Mutating a minibinder against a Ciona UPAR/Ly6 protein

The target is a UPAR/Ly6 domain-containing protein from Ciona intestinalis.

Target sequence: MYLNYFVRPPRRGLRCLVCYKARSHEECEATGTIKRCLRNEQQCATDIRTLNWGRKEITKYCKQEAACLNERKQNPVDCRNNGPNKLCRCCCGSDLCNMDATLCTGSI

Starting binder sequence: DDDDDDDDDDDEAEEARLLRRRIRILLRVIEKIMSEQGESSDDARRLIRFIRRLIDSASDDELSVEILQLMLDFLKDMFRELRARSAARRAASQ

Backbone model:
């Protein structure tokens, strides 16, 4: 009970990498911005769109967990290997977890 | 065992570590672009190599967060200039 009145462990918002339509994960990390997310944004997101000729557009940002859960249901349809304009949306919940490529390599 | 009062004196050290990581990545990206385009002058290659040696050899207290942020901002500008030169060169050759 006493720990509840003293609930202020250091509270730094989750940090996420933020970039818009980068050509690669390395380009996103190198040129993007590290943002401390809002309190209701407890996830880091990575959206990978594969366009014609295999070109990728990678966007990363802070995201609400509820949105991540809803959008994850779309991956079996939108993140298919054989579709044009493939879009894979992935979320993770640890600090700076969307900095690298491994987050969105699992199709399942 | 019960020392939960000094909880964030490491923020600057952690920020510096993250900046060093991003600088190393950006150096690699810039070197790759320069190599692929064949546009690197000796001065630009020497500067990139100098920055890499500085990042790899300097102790944590020799490069402050402020200095690391300036280095990162400089490398971002260099990256943008290299990308702009590539776009202009493709437009001119078309």
């Amino acid at each position: 009970m006493y720990l509840n009145y003293f609930v202020r462990p250091p509270r730094r918002g989750l940090r996420c990498l933020v970039c818009y339509k980068a050509r690669s994960h390395e380009e996103c990390e190198a040129t993007g911005t590290i943002k401390r997310c809002l309190r209701n944004e407890q996830q880091c997101a990575t959206d990978i769109r594969t366009l014609n000729w295999g070109r990728k557009e990678i966007t990363k940002y802070c995201k609400q967990e509820a949105a991540c859960l809803n959008e994850r249901k779309q991956n079996p349809v939108d993140c298919r290997n054989n579709g044009p304009n493939k879009l894979c949306r992935c979320c993770c919940g640890s600090d700076l977890c969307n900095m690298d490529a491994t987050l969105c390599t699992g199709s399942i | 065992d019960d020392d939960d009062d000094d909880d964030d004196d490491d923020d600057e050290a952690e920020e510096a570590r993250l900046l060093r990581r991003r600088i190393r990545i950006l150096l690699r990206v810039i070197e790759k672009i320069m190599s692929e385009q064949g546009e690197s002058s000796d001065d630009a290659r020497r500067l990139i190599r100098f920055i890499r040696r500085l990042i790899d050899s300097a102790s944590d207290d020799e490069l402050s967060v402020e200095i690391l942020q300036l280095m990162l901002d400089f490398l971002k500008d260099m990256f943008r200039e290299l990308r702009a030169r590539s776009a202009a060169r493709r437009a001119a050759s078309q």

All structures and effects on binding described here come from computed models of the complex, not from measurements.

What does Arg22Glu do in the binder's first helix? Arg22 hydrogen-bonds to the backbone of target Glu29 and Gly32 and rests against target Ile34. The mutation is predicted to be strongly deleterious, so the starting design remains the parent, the design on which the next variant is built. No reliable binding pose emerges. Glutamate cannot donate hydrogen bonds to backbone carbonyls, and its charge probably also repels target Glu29.

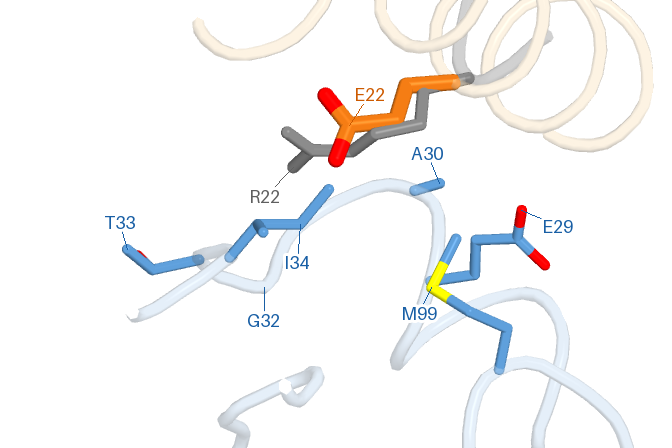
Arg22Glu laid onto the parent's pose, with the old side chain in gray, the new one in orange and target residues, including Glu29, Gly32 and Ile34, in blue. The close-ups each come from a single predicted structure, whose polar contacts are dashed; only those that persist from model to model count as bonds in the text.

How does Ile25Ala fare, one turn along the same helix? Ile25 lies against target Glu29. The variant is predicted to bind better and becomes the parent. Ala25 touches both Glu29 and Ala30 of the target, while binder Arg21 gains packing against target Glu29 and binder Arg28 against target Glu26. The smaller side chain likely lets the binder settle closer to the target's helix.

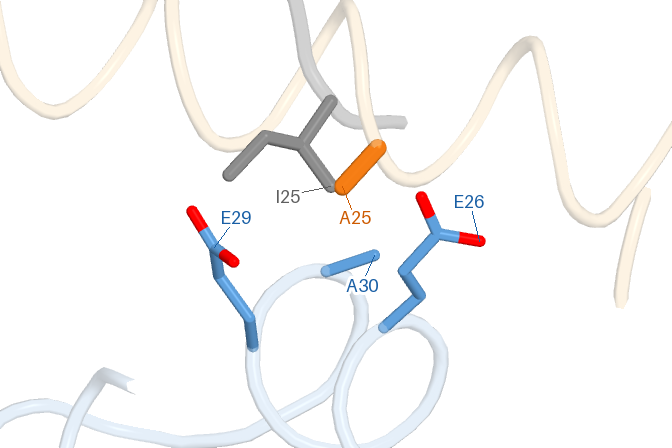
Ile25Ala beside target Glu26, Glu29 and Ala30.

What happens with Leu26Trp? Leu26, also in the first helix, contacts target Ala30. Predicted affinity decreases sharply, and the parent is kept. The variant cannot be placed on the target with confidence, which suggests that there is too little room here for an indole ring.

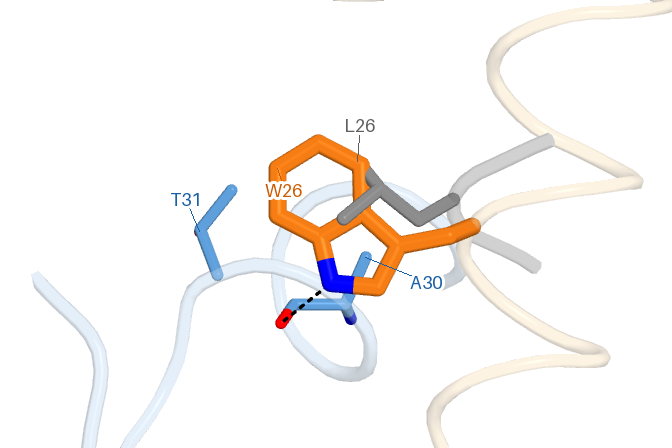
Leu26Trp with target Ala30 and Thr31.

And what about Leu26Ala? This replaces the same leucine facing target Ala30. The variant ranks far better and is the new parent. Ala26 still touches target Ala30, so the contacts alone do not explain the gain. Together with the tryptophan result, it suggests that the helices fit best with little bulk between them.

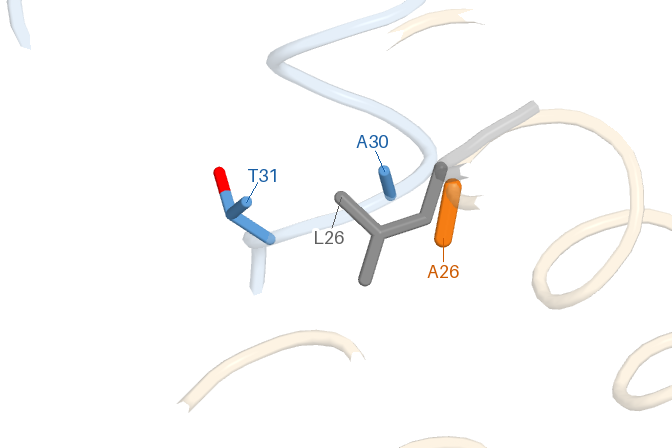
Leu26Ala with target Ala30 and Thr31.

What is the effect of Asp2Ile+Glu14Asp? Asp2, in the binder's N-terminal loop, has no lasting target contact, while Glu14, in the first helix, forms a salt bridge with target Arg15 and lies near the like charge of target Asp95. The pair is predicted to be neutral and is not carried forward. Neither new residue holds a steady contact. Losing the bridge may be offset by relief from repulsion, or the bridge may matter little.

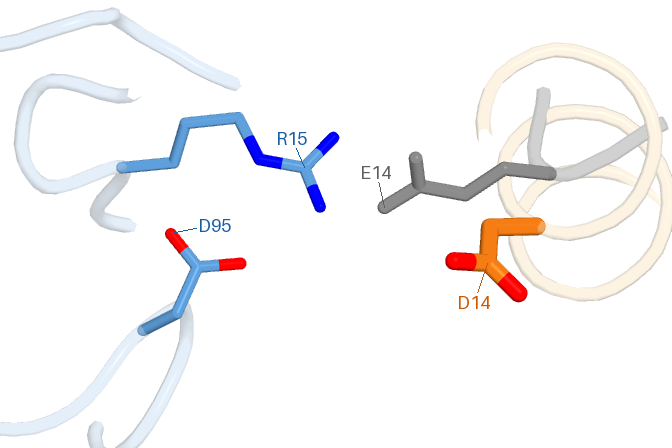
Glu14Asp with target Arg15 and Asp95.

How does the binder respond to Arg22Thr? In the current parent, Arg22 hydrogen-bonds to the backbone of target Glu29 and Gly32 and leans on that glutamate. The mutation is expected to reduce affinity greatly and is dropped. Thr22 touches target Ala30, but the backbone bonds are gone. Threonine is probably too short to reach those carbonyls, and its branched side chain is also less suited to a helix.

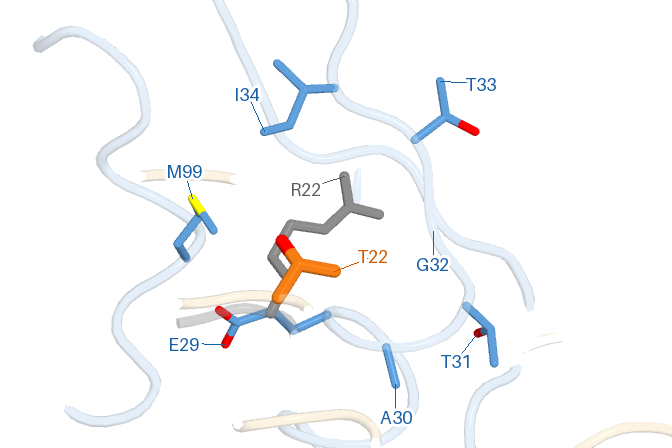
Arg22Thr near target Glu29, Ala30, Gly32 and Ile34.

What does Phe79Glu do in the binder's third helix? The Phe79 ring lies against target Glu27 and Thr31. This variant is predicted to bind far worse, and the parent stays. The model finds no dependable pose. A likely reason is that a broad packing surface is exchanged for a negative charge next to target Glu27.

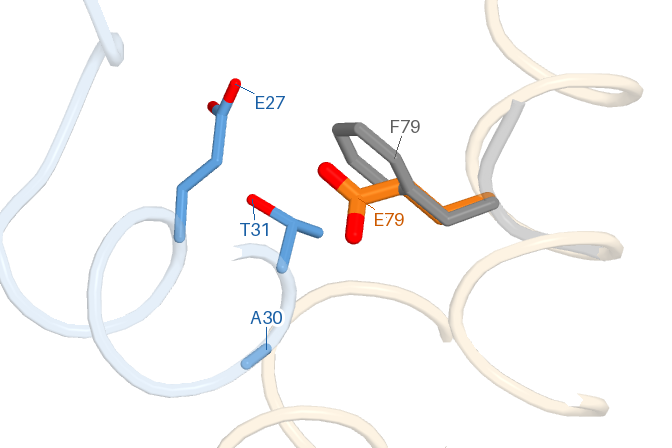
Phe79Glu laid onto the parent's pose, with target Glu27, Ala30 and Thr31.

What comes of Glu14Asp+Arg22Gln? Glu14 pairs with target Arg15 close to target Asp95, and Arg22 bonds to the backbone of target Glu29 and Gly32 while packing against the former. Predicted affinity increases, and both mutations pass into the parent. Asp14 bridges to target Arg15 in this model, and Gln22 keeps the backbone hydrogen bonds. Position 22 thus seems to need a donor with enough reach, and not necessarily a positive charge. Glu14Asp was part of a neutral pair earlier, but neither mutation is tested alone, so the gain belongs to the combination.

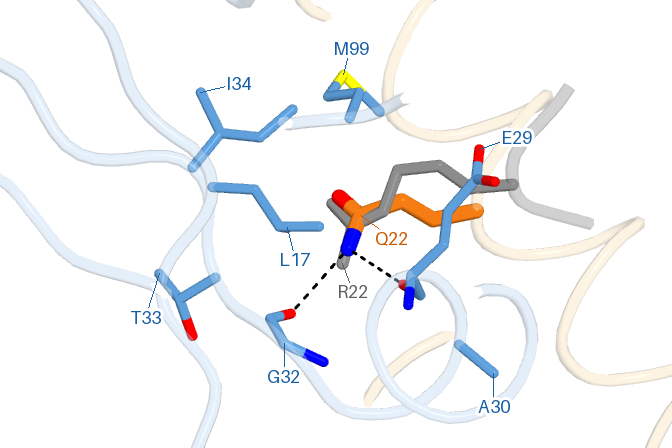
Arg22Gln among target residues including Glu29, Gly32 and Ile34.

What does Asp2Ile do on its own? Asp2 sits in the N-terminal loop without a regular partner on the target. The variant ranks about level with the parent and is not adopted. Ile2 finds no partner either, so this position probably lies outside the interface.

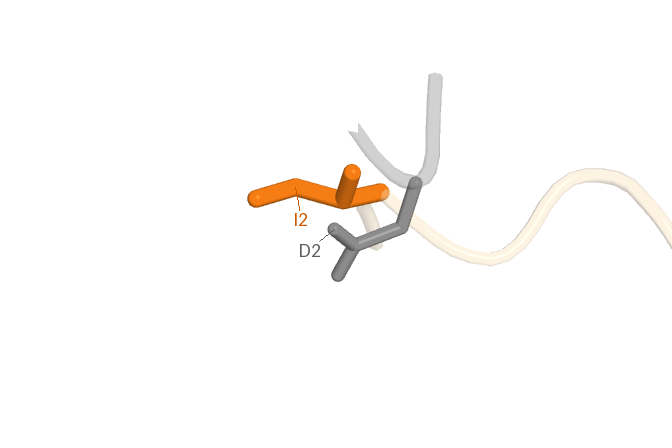
Asp2Ile, with no target residue close enough to be drawn.

How does Asp11Glu compare with the parent? Asp11, early in the first helix, forms a salt bridge with target Arg12. Predicted affinity is essentially unchanged, and the parent stands. The longer Glu11 reaches both Arg12 and Arg36 of the target. The added bridge may bring little because charges at an interface's edge are already well solvated by water.

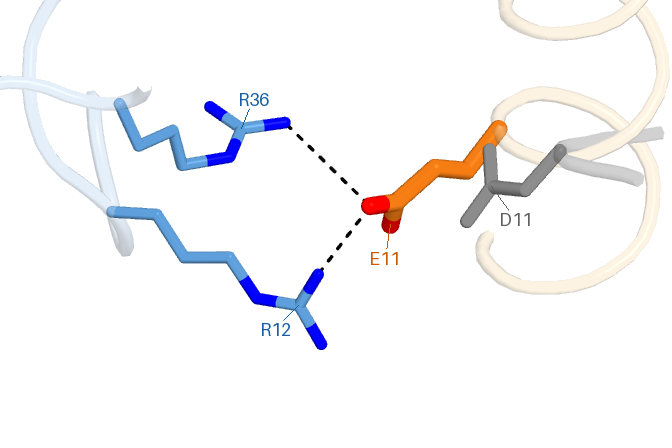
Asp11Glu with target Arg12 and Arg36.

What follows from Leu18Ile+Arg21Met in the first helix? Leu18 nestles against target Ile34 and Leu96, while Arg21 packs against target Glu29 and Met99 and forms salt bridges with target Glu29 and Asp100. The variant is predicted to bind worse and is set aside. Ile18 retains the leucine's partners and adds target Met99, but Met21 only grazes target Glu29 and Met99. The lost salt bridges are a plausible cause, though the effect of the branched isoleucine cannot be separated out.

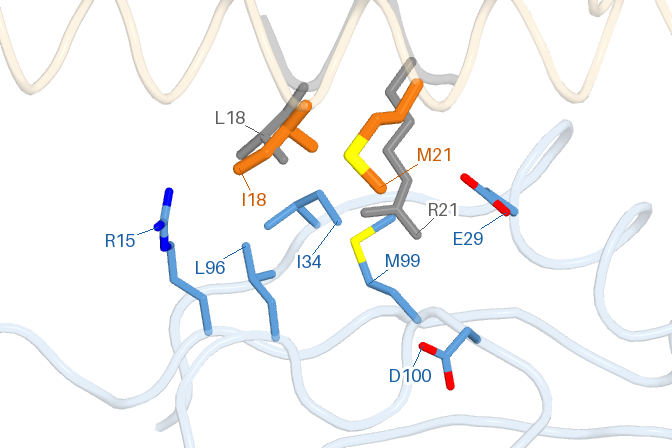
Leu18Ile+Arg21Met with target Glu29, Ile34, Leu96, Met99 and Asp100.

How does Ala26Pro affect the complex? Ala26 sits against target Ala30. The variant ranks far worse, so alanine stays. Pro26 still touches target Ala30, but the binder shifts: its Asp14 loses the bridge to target Arg15, and its Arg21 loses both packing and charge pairing with target Glu29. Proline lacks a backbone NH and probably distorts the helix, so this position appears to need a residue that is helix-friendly as well as small.

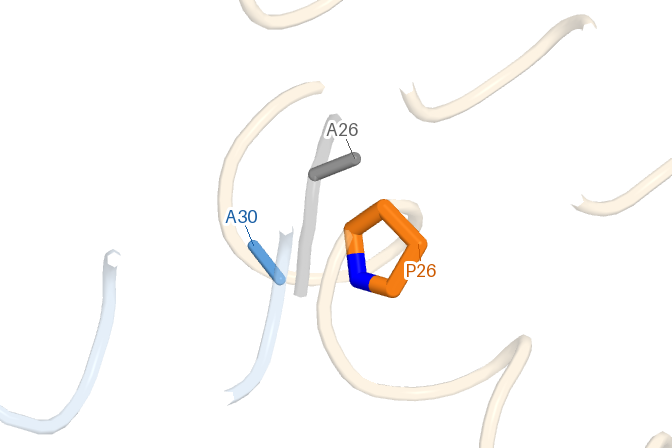
Ala26Pro opposite target Ala30.

What happens with Gln22Pro+Phe79Lys? Gln22 hydrogen-bonds to the backbone of target Glu29 and Gly32, and Phe79 covers target Glu27 and Thr31. The pair is predicted to be strongly deleterious and is discarded. No trustworthy pose is found. Proline cannot donate those bonds and may bend the helix, while lysine lacks a flat ring for packing. Either mutation, or both, could be responsible.

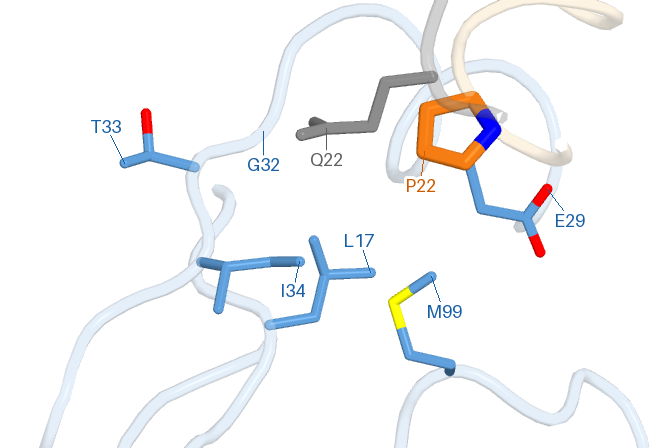
Gln22Pro near target Glu29, Gly32 and Ile34.

What is the effect of Asp8Thr? Asp8, at the start of the first helix, has no persistent contact with the target. The mutation is predicted to be neutral, and the parent is retained. Thr8 does not engage the target either, which likely explains the indifference.

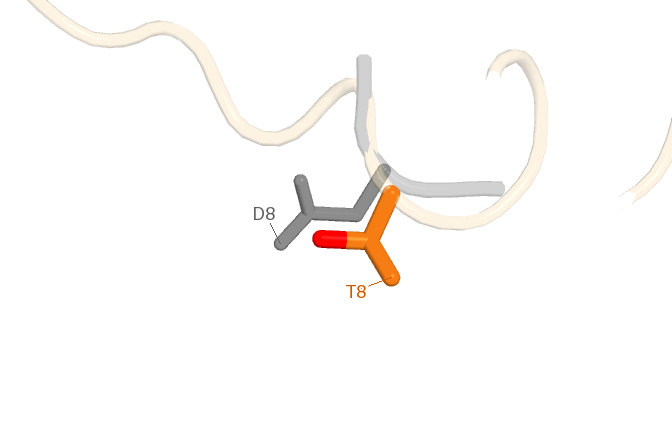
Asp8Thr, with the parent laid onto the variant's pose and no target residue near enough to be drawn.

How does Asp11Ala fare? Asp11 is the binder's salt-bridge partner for target Arg12. The variant is predicted to bind about as well as the parent and does not replace it. Ala11 has no steady contact with the target. Since neither extending nor removing the charge pairing changes the ranking appreciably, position 11 seems to contribute little.

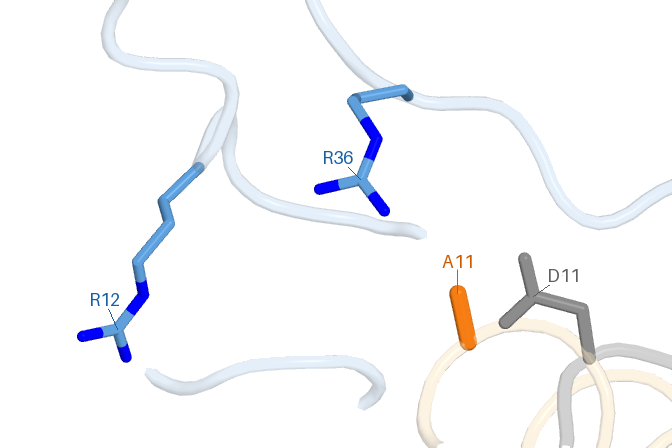
Asp11Ala with target Arg12 and Arg36.

What does Lys32Arg+Phe79Tyr change? Lys32, in the first helix, has no stable target contact, and Phe79 rests on target Glu27 and Thr31. Predicted affinity stays about the same, and neither mutation is kept. Arg32 forms a salt bridge with target Glu26, Tyr79 preserves the ring packing and hydrogen-bonds to target Glu27, and binder Val29 gains contact with that same Glu27. The new polar contacts may only repay the cost of shedding water.

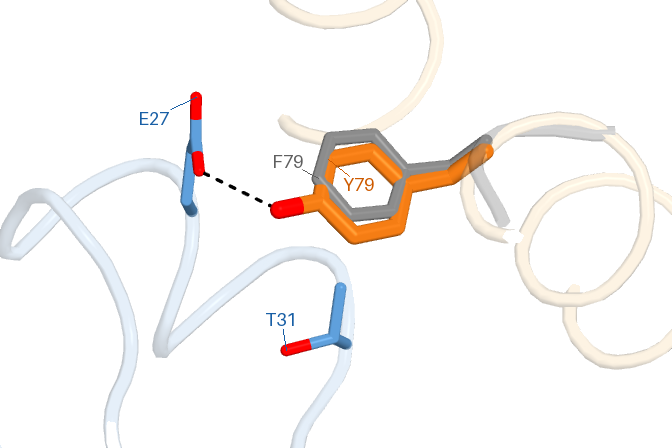
Phe79Tyr with target Glu27 and Thr31.

What does the charge reversal Glu12Arg do? The binder's Glu12 is in the first helix but makes no regular contact with the target. The variant ranks about the same, leaving the parent in place. The new arginine also lacks a partner, so the side chain probably faces solvent, where its charge matters little.

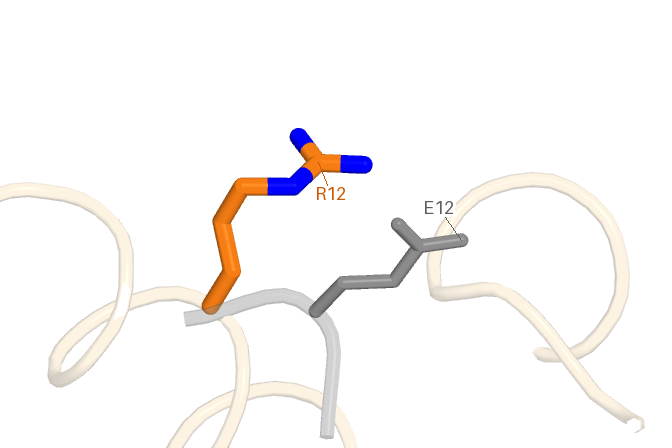
Glu12Arg, with no target residue within drawing range.

How does Asp2Ile+Phe79Tyr turn out? Asp2 has no consistent target partner, while Phe79 meets target Glu27 and Thr31. The combination is predicted to be neutral and is not taken up. Ile2 remains free, Tyr79 again adds a hydrogen bond to target Glu27 while keeping the packing, and binder Val29 again reaches that glutamate. Because Asp2Ile alone is neutral, tyrosine and phenylalanine appear interchangeable here, with the ring the likely essential feature.

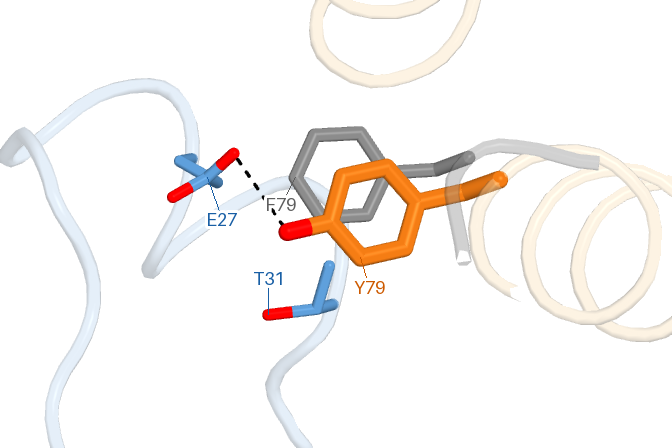
Phe79Tyr beside target Glu27 and Thr31.

What about Asp7Leu? Asp7, in the loop just before the first helix, holds no steady contact with the target. The mutation is expected to leave affinity much as it is, and the parent is unchanged. Leu7 only brushes target Arg12, probably too lightly to bury useful hydrophobic surface.

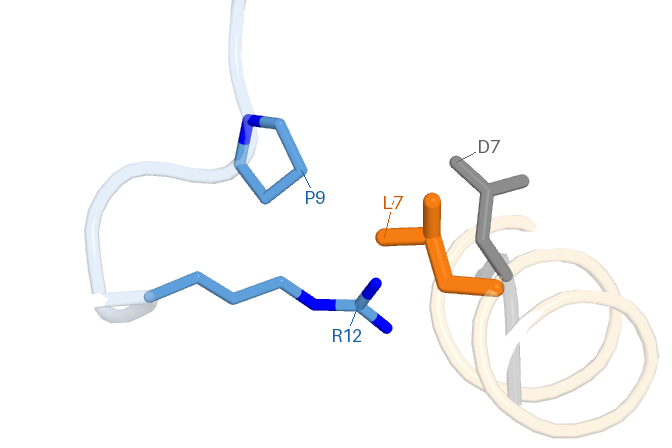
Asp7Leu with target Pro9 and Arg12.

The best design overall carries Glu14Asp+Arg22Gln+Ile25Ala+Leu26Ala. It is predicted to bind far better than the starting design, and its interface is modelled with confidence.

Final binder sequence: DDDDDDDDDDDEADEARLLRRQIRAALRVIEKIMSEQGESSDDARRLIRFIRRLIDSASDDELSVEILQLMLDFLKDMFRELRARSAARRAASQ

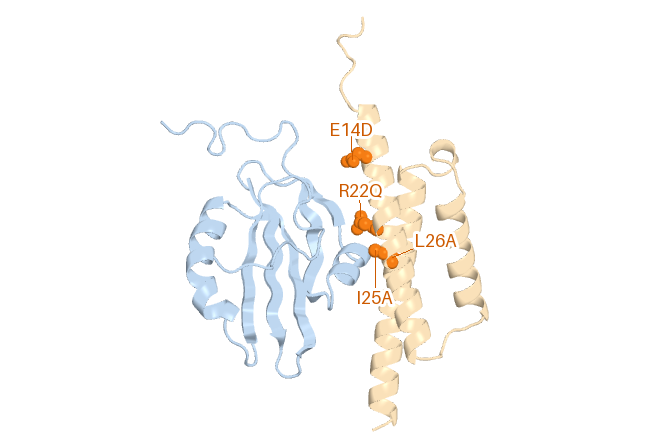
The whole final complex, with the target in pale blue, the binder in pale orange and the side chains that differ from the start as orange spheres.

What, then, does this target want from a binder? The predictions favor a close fit against the target's stretch from Glu26 to Gly32. That means small, helix-forming residues at binder positions 25 and 26, with alanine the best of those tried. Position 22 calls for a hydrogen-bond donor long enough to reach the backbone of target Glu29 and Gly32, such as glutamine or arginine. Position 79 calls for an aromatic ring, phenylalanine or tyrosine, over target Glu27 and Thr31.

Around this core, the predictions favor keeping binder Leu18 against target Ile34 and Leu96, and binder Arg21 paired with target Glu29 and Asp100, although these two are only tested together. Binder Arg28, Val29, Lys76 and Arg83 also contact the target in the model, but no variant probes them.

The predictions argue against bulk or proline at position 26, an acidic or short side chain at 22, an acid at 79, and proline at 22 combined with lysine at 79. Mutations at binder positions 2, 7, 8, 11 and 12 make little predicted difference, and extra salt bridges at the rim bring no clear computed benefit.